Nanobody substitutions against a YCII-related domain-containing protein

A tryptophan on one helix of the target, a YCII-related domain-containing protein from Actinomycetota, marks a site where helices and strands lie side by side. All complexes described here are computer models, and the outcomes drawn from them are predicted rather than measured.

Target sequence: MKYAMLIYGDDSQWVDLPGEEKVKLRAEEMPRWVALFEELQKADPDVSGHELDGRTTAKVVRVRDGERIVTDGPFAETKEVVGGVFLADLPDLDEAIRLASQIPVAEMGSIEIRPVVQ

Starting nanobody: QVQLVESGGGSVQAGGSLRLSCAASGKTDEIFSMGWFRQAPGKEREGVAALLADGTKTYYADSVKGRFTVSLDNAKNTVYLQMNSLKPEDTALYYCAASRNLPIFNLKPDQYGYWGQGTQVTVSA

Backbone model:
């Protein structure tokens, strides 16, 4: 079954760091990410994943009484915002939970898992 | 904001060698990985080789392992692809690419947001 894994974290201190510092900090976690990505690709060779830009790049669009309303930032004022997504075809929800628990962000943030309607 | 310029393409006989270069300029401080892709006529673009921007890990397509080597010159923001033992099936337009994403699927084109214009490699039988 295909699952979406939505990665939520607090990007408030990360987003403004210099790029070379971002690369350095990310490198400290890299062995864990590489191991996870190898498992995901083994389970689904067509697995997809994307990192999203920081919360300050977000726009929210609504239509109310025929009027388009566009606001800056994420939908809700929360400490955690969506920062990434995986789509993977996995055997079952238990395997999806096991793999999601290996995402480094899960230790400080949250991973939301939802089956894709097929 | 990142510009990639490939060079070093050309024509060579089977068994020969070429070295491709890709110079990166602009806002390169957030680039997490760089890679080489190729597209033969009538085929989809495919990953050839990639590396992490810190140089600690490299990735290769099975079809080029042992023949191609990707490397990085940190001082020049330049990625190289050394292509040895070239075969006619290596004939393609070769692209340099760079990514701000985590390098989870390093040989998948959809992971890369910055692309060069390509350099042609032609290998004669």
């Amino acid at each position: 079954m295909k699952y979406a894994m939505l990665i939520y974290g607090d990007d408030s201190q990360w987003v403004d760091l210099p790029g070379e510092e971002k690369v350095k900090l990310r490198a400290e976690e890299m062995p864990r990410w590489v191991a996870l990505f190898e498992e995901l690709q083994k389970a689904d060779p067509d697995v997809s994943g994307h990192e999203l830009d920081g919360r300050t790049t977000a726009k929210v669009v609504r239509v109310r009484d025929g009027e388009r309303i566009v606001t800056d930032g994420p939908f809700a004022e929360t400490k955690e915002v969506v920062g990434g997504v995986f789509l993977a075809d996995l055997p079952d929800l238990d395997e999806a939970i096991r793999l999601a628990s290996q995402i480094p962000v899960a230790e400080m943030g949250s991973i939301e898992i939802r089956p894709v309607v097929q | 904001q990142v510009q990639l310029v490939e060079s070093g393409g050309g024509s060579v006989q089977a068994g020969g060698s070429l070295r491709l270069s890709c110079a990166a300029s602009g806002k390169t401080d957030e680039i997490f990985s760089m890679g080489w892709f190729r597209q033969a006529p009538g085929k989809e673009r495919e990953g050839v080789a990639a590396l992490l921007a810190d140089g600690t890990k490299t990735y290769y397509a099975d079809s080029v392992k042992g023949r191609f080597t990707v490397s990085l010159d940190n001082a020049k923001n330049t990625v190289y692809l050394q292509m040895n033992s070239l075969k006619p099936e290596d004939t393609a337009l070769y692209y340099c690419a760079a990514s701000r994403n985590l390098p989870i699927f390093n040989l998948k084109p959809d992971q890369y947001g910055y692309w060069g214009q390509g350099t042609q490699v032609t290998v004669s039988a």

Numbering runs sequentially along each chain, without an antibody scheme. Every substitution is in the binder, and each mutant is made from and compared with the template, the best design so far.

Mutant 1, D29N in CDR1 with F105E in CDR3, is disfavored by the calculation. In the template, binder Asp29 rests on target Gly19, and binder Phe105 lies against target Gln41, Val47, Ser48 and Phe86. The mutant cannot be placed reliably, perhaps because a carboxylate suits that partly nonpolar patch poorly.

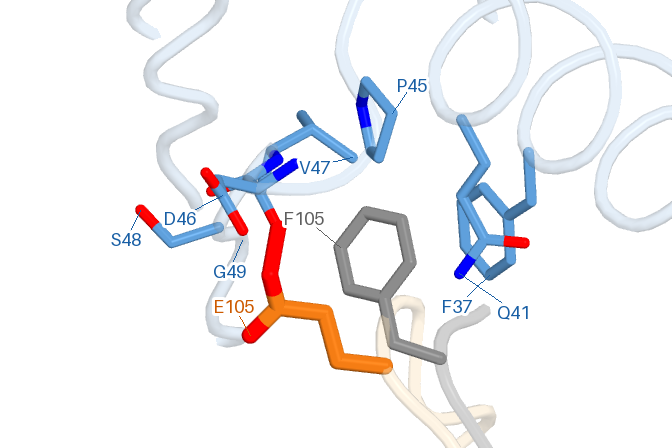
F105E, with the old side chain in gray, the new in orange, and target residues including Phe37, Gln41 and Val47 in blue. Throughout, dashed lines are the polar contacts of just the one model drawn; the text counts only contacts that most of the models share.

The calculation also disfavors mutant 2, with P103W, F105K and Q111L in CDR3. These replace a proline touching target Met30, the same phenylalanine, and a glutamine hydrogen-bonded to the backbone of target Gly49. No dependable complex emerges, and added bulk, added charge or the lost bond could each be responsible.

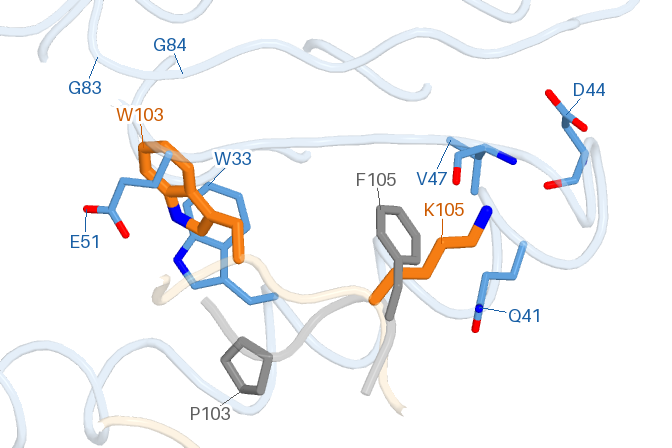
P103W and F105K, laid onto the template's pose, with target Trp33, Gln41, Val47 and Glu51.

Mutant 3 pairs D54H in CDR2 with P103L and comes out level, so the template stays. Binder position 54 remains peripheral. In a shifted pose, the leucine reaches target Trp33, Phe37, Gly49, His50, Glu51 and Phe86, but packing lost elsewhere may offset this.

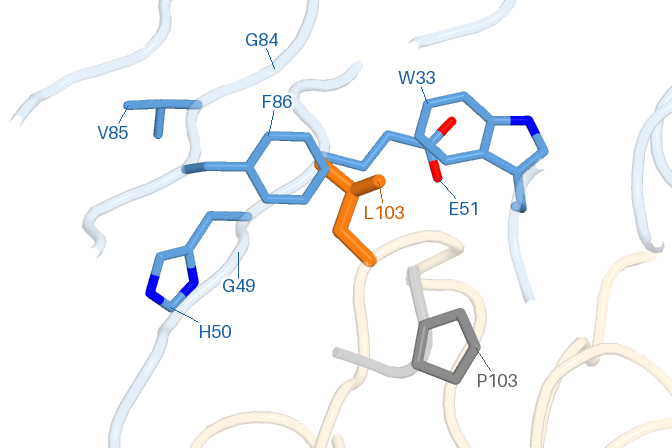
P103L, with the old binder laid onto the new pose, near target Trp33, His50 and Phe86.

Mutant 4, D29Y with L52V in CDR2, is neither favored nor disfavored and is not kept. As the pose shifts, binder position 29 trades target Gly19 for Lys22 and Val23, while the new valine keeps target Met30 and adds Val34. Other packing on target Val23 and Arg26 disappears.

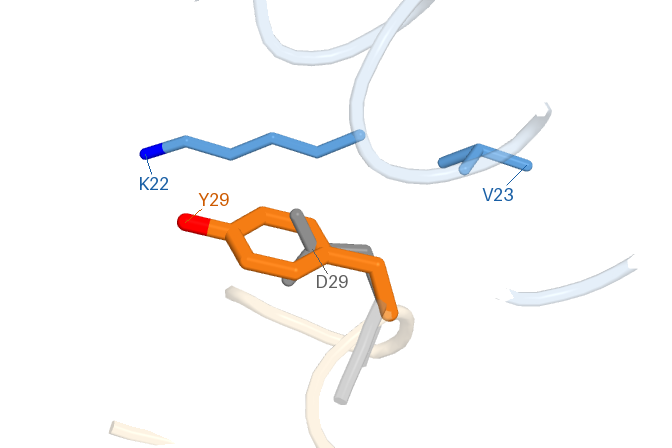
D29Y, with the old binder laid onto the new pose, beside target Lys22 and Val23.

Mutant 5 combines K57W in CDR2 with P103L, is favored by the calculation, and becomes the template. Where the lysine had no lasting contact, the tryptophan covers target Met30, Pro31 and Val34. The binder moves, and its Leu103 meets target Trp33, His50, Glu51 and Phe86. A broad ring plausibly suits this nonpolar helix face, although neither substitution is tested alone.

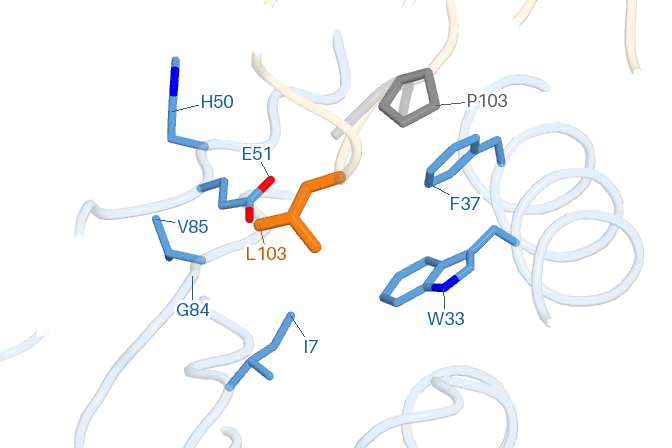
P103L, with the old binder laid onto the new pose, among target Trp33, Phe37, His50 and Glu51.

With N101P, L103I, I104E and F105K, all in CDR3, mutant 6 is disfavored. Its placement is uncertain. In the template, binder Ile104 and Phe105 both lean on target Phe37, so two charges here are probably costly to bury.

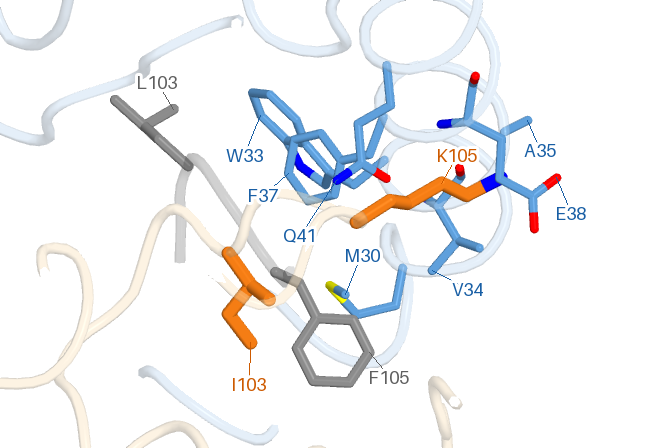
L103I and F105K, laid onto the template's pose, with target Met30, Trp33 and Phe37.

Mutant 7 carries W57T, N101P, L103A and I104V, and the calculation disfavors it. The threonine loses the tryptophan's hold on the helix, and the alanine only grazes target Phe37 and Gly49. In the altered pose, the proline meets target Arg26 and the valine keeps target Phe37 and Phe86, apparently too little to compensate.

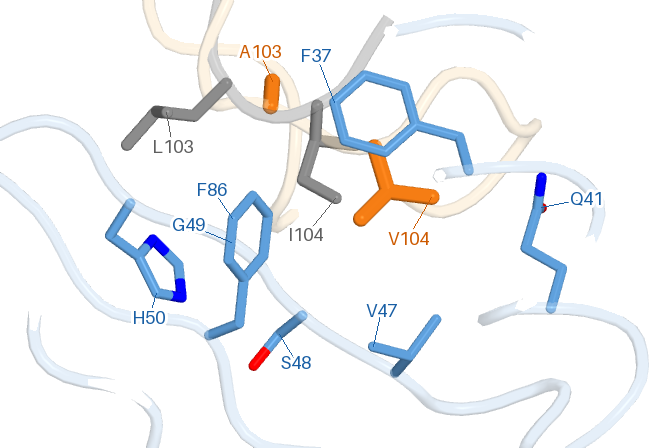
I104V and L103A near target Phe37, Val47, Gly49 and Phe86.

The calculation is indifferent to mutant 8, I31L and F32Y in CDR1, and the template stands. Binder position 31 loses a faint contact with target Val23. The ring at binder position 32 keeps that valine and exchanges target Lys22 for Gly19, seemingly an even trade.

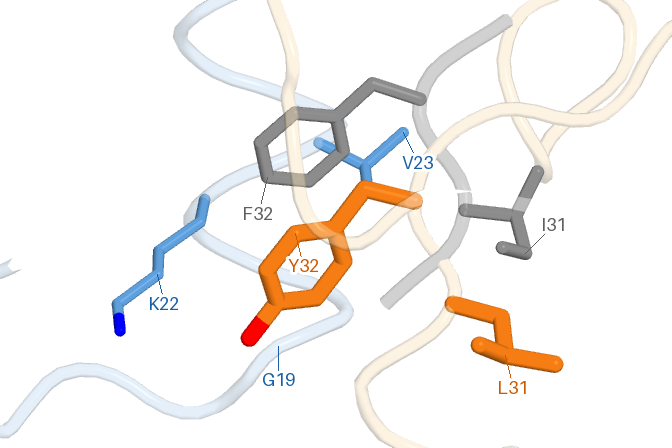
F32Y and I31L beside target Gly19, Lys22 and Val23.

Mutant 9, E30G in CDR1 with K108E in CDR3, is disfavored. Binder Glu30 has no stable partner in the template, whereas binder Lys108 hydrogen-bonds to the backbone of target Asp46 and Val47. A glutamate there may be repelled by the aspartate, though the mutant gives no trustworthy structure to confirm it.

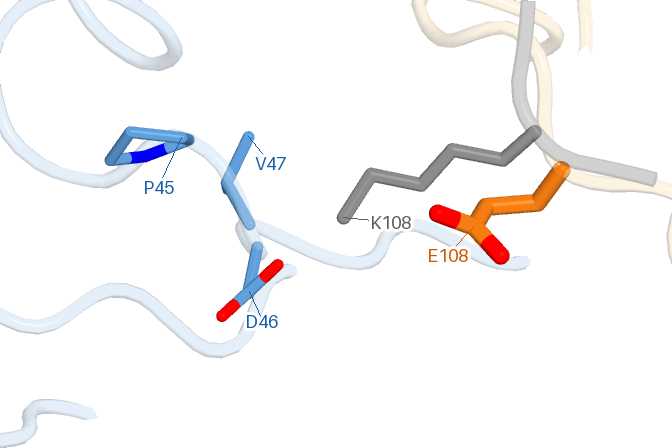
K108E beside target Pro45, Asp46 and Val47.

Mutant 10 joins S33Y in CDR1 to L103M, I104G and F105I; the calculation favors it, and all four carry forward. The tyrosine reaches target Met30, which the serine did not. In a new pose, the methionine lies on target Phe37, Gly49, His50 and Phe86, and the isoleucine adds target Val34 to Met30 and Phe37. The glycine gives up the contacts of binder Ile104, so that side chain appears dispensable in this combination.

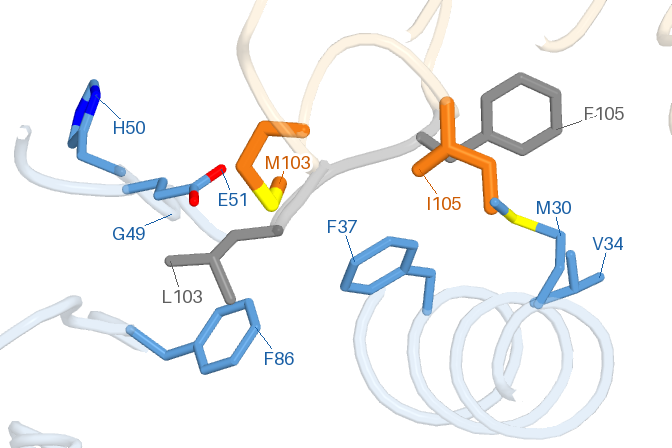
L103M and F105I among target Met30, Val34, Phe37 and Phe86.

D54L, L102F and M103L make up mutant 11, which is favored and becomes the template. Binder Leu54 offers target Val23 a nonpolar partner in place of an acid. Binder Phe102 keeps target Arg26, Trp33, Phe37 and a backbone hydrogen bond to Glu51, and adds Met30. As the pose adjusts, binder Leu103 leaves target Phe37 but gains Trp33, Glu51 and Gly84. Together they may fill the space between helix and strands more fully.

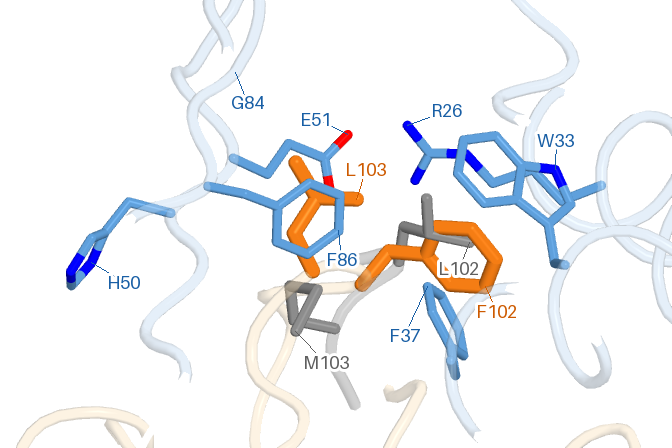
M103L and L102F among target Arg26, Trp33, Phe37 and Phe86.

Mutant 12, F32N with A53L in CDR2, is likewise favored by the calculation and carried forward. The asparagine only brushes target Arg26 and Glu51, where the phenylalanine pressed on target Val23 and Arg26. Binder position 53 has no persistent contact before or after. These contacts do not explain the gain, which may be indirect: binder Leu54 now reaches target Arg26 and Ala27, and binder Ile105 reaches target Phe86.

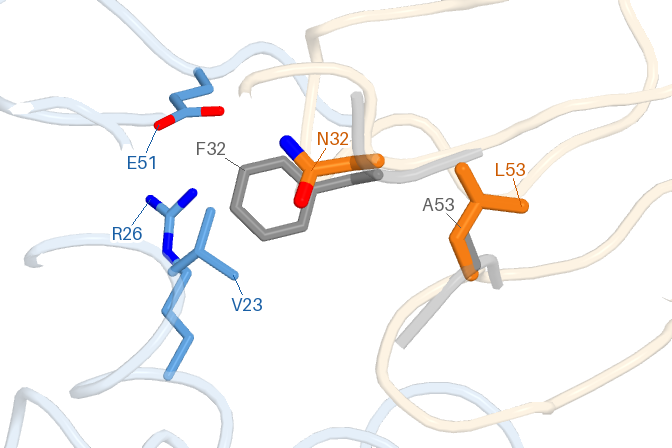
F32N and A53L with target Val23, Arg26 and Glu51.

Mutant 13, with L54Y, L103M and I105F, is strongly disfavored. The tyrosine keeps the same partners and the methionine extends to target Ile7 and Val85, but the phenylalanine loses target Leu40, Phe86 and a backbone hydrogen bond to Gln41. Binder Trp57 also loses its bond to target Glu38. Binder Met103 and Phe105 each occur in earlier templates, so any misfit probably depends on their surroundings.

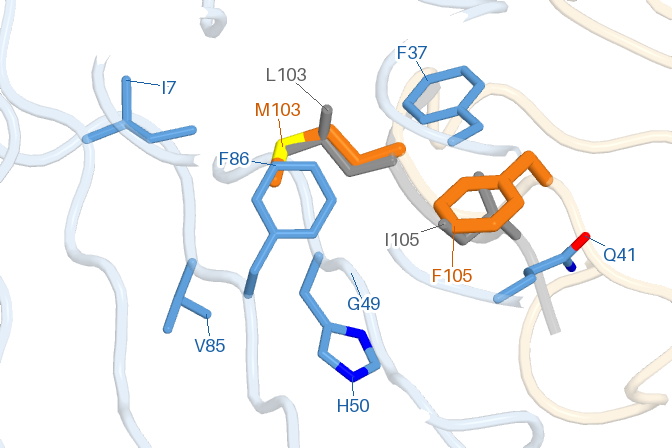
L103M and I105F among target Ile7, Phe37, Gln41 and Phe86.

For mutant 14 the substitutions are W57Y, F102L and Q111N, which the calculation disfavors. Contacts at binder positions 102 and 111 are unchanged, but the tyrosine loses target Gln41 and the hydrogen bond to Glu38, suggesting that the larger indole fits better. The salt bridge from binder Lys108 to target Asp46 also goes.

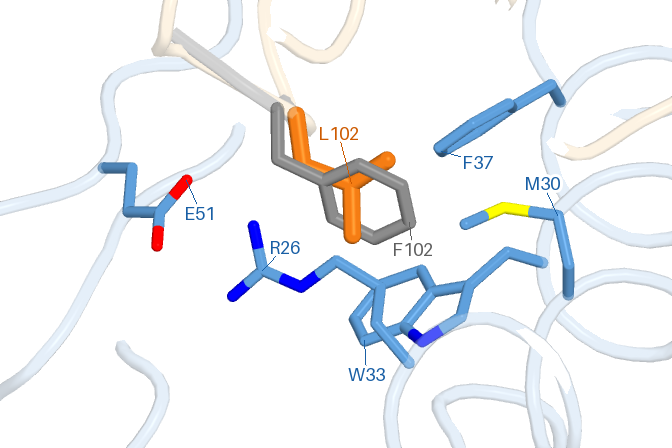
F102L among target Arg26, Met30, Trp33 and Phe37.

N101H and I105S leave mutant 15 heavily disfavored. In the template, binder Asn101 hydrogen-bonds to the backbone of target Gly49 and Glu51, and binder Ile105 nestles among target Phe37, Leu40, Val47 and Phe86. Disturbing either anchor could explain why no convincing complex is found.

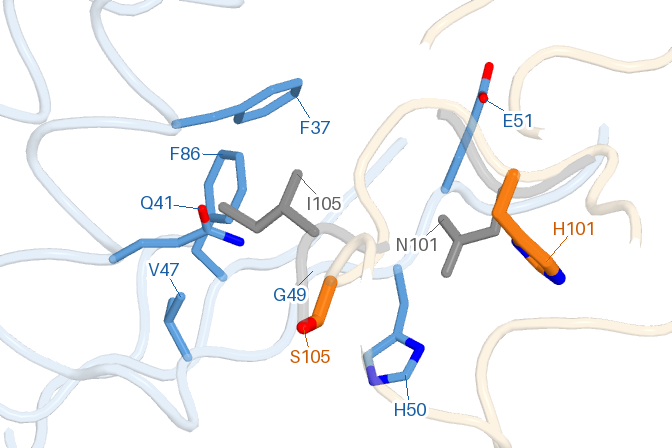
I105S and N101H with target Phe37, Val47, Gly49 and Glu51.

Mutant 16, Y59F in CDR2 with R100H in CDR3, is neutral in the calculation and is not adopted. Either ring rests on target Gln41, so the hydroxyl seems unnecessary, and binder position 100 only skims the target in both forms.

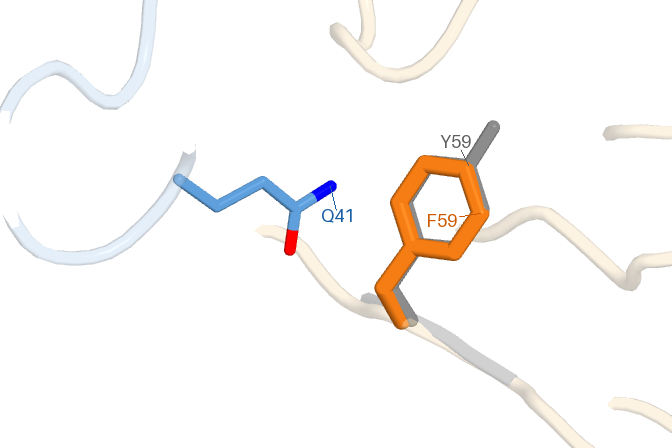
Y59F beside target Gln41.

The best design overall is mutant 12, which has a confidently modeled interface and is strongly favored over the start. It carries F32N, S33Y, A53L, D54L, K57W, L102F, P103L, I104G and F105I.

Final sequence: QVQLVESGGGSVQAGGSLRLSCAASGKTDEINYMGWFRQAPGKEREGVAALLLLGTWTYYADSVKGRFTVSLDNAKNTVYLQMNSLKPEDTALYYCAASRNFLGINLKPDQYGYWGQGTQVTVSA

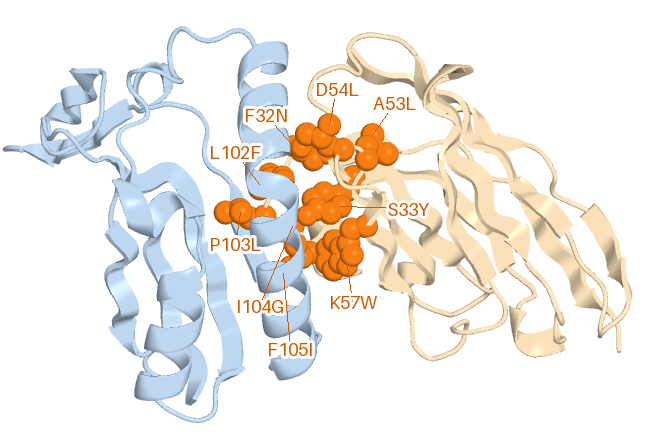
The final complex, with the target in pale blue, the binder in pale orange, and side chains that differ from the start as orange spheres.

The predictions favor a nonpolar CDR3 core against target Trp33, Phe37 and Phe86, with phenylalanine at binder position 102, leucine at 103 and isoleucine at 105. They also favor CDR2 covering the target helix with Leu52, Leu54 and a large aromatic, Trp57. Polar contacts border this core: binder Asn101 and Asn106 bond to target backbone, and binder Lys108 pairs with target Asp46. Because substitutions come in groups, individual preferences remain inferences, but the calculation disfavors designs with a charged or small polar residue at binder position 105, an acid at 108, proline or histidine at 101, or a smaller replacement for Trp57.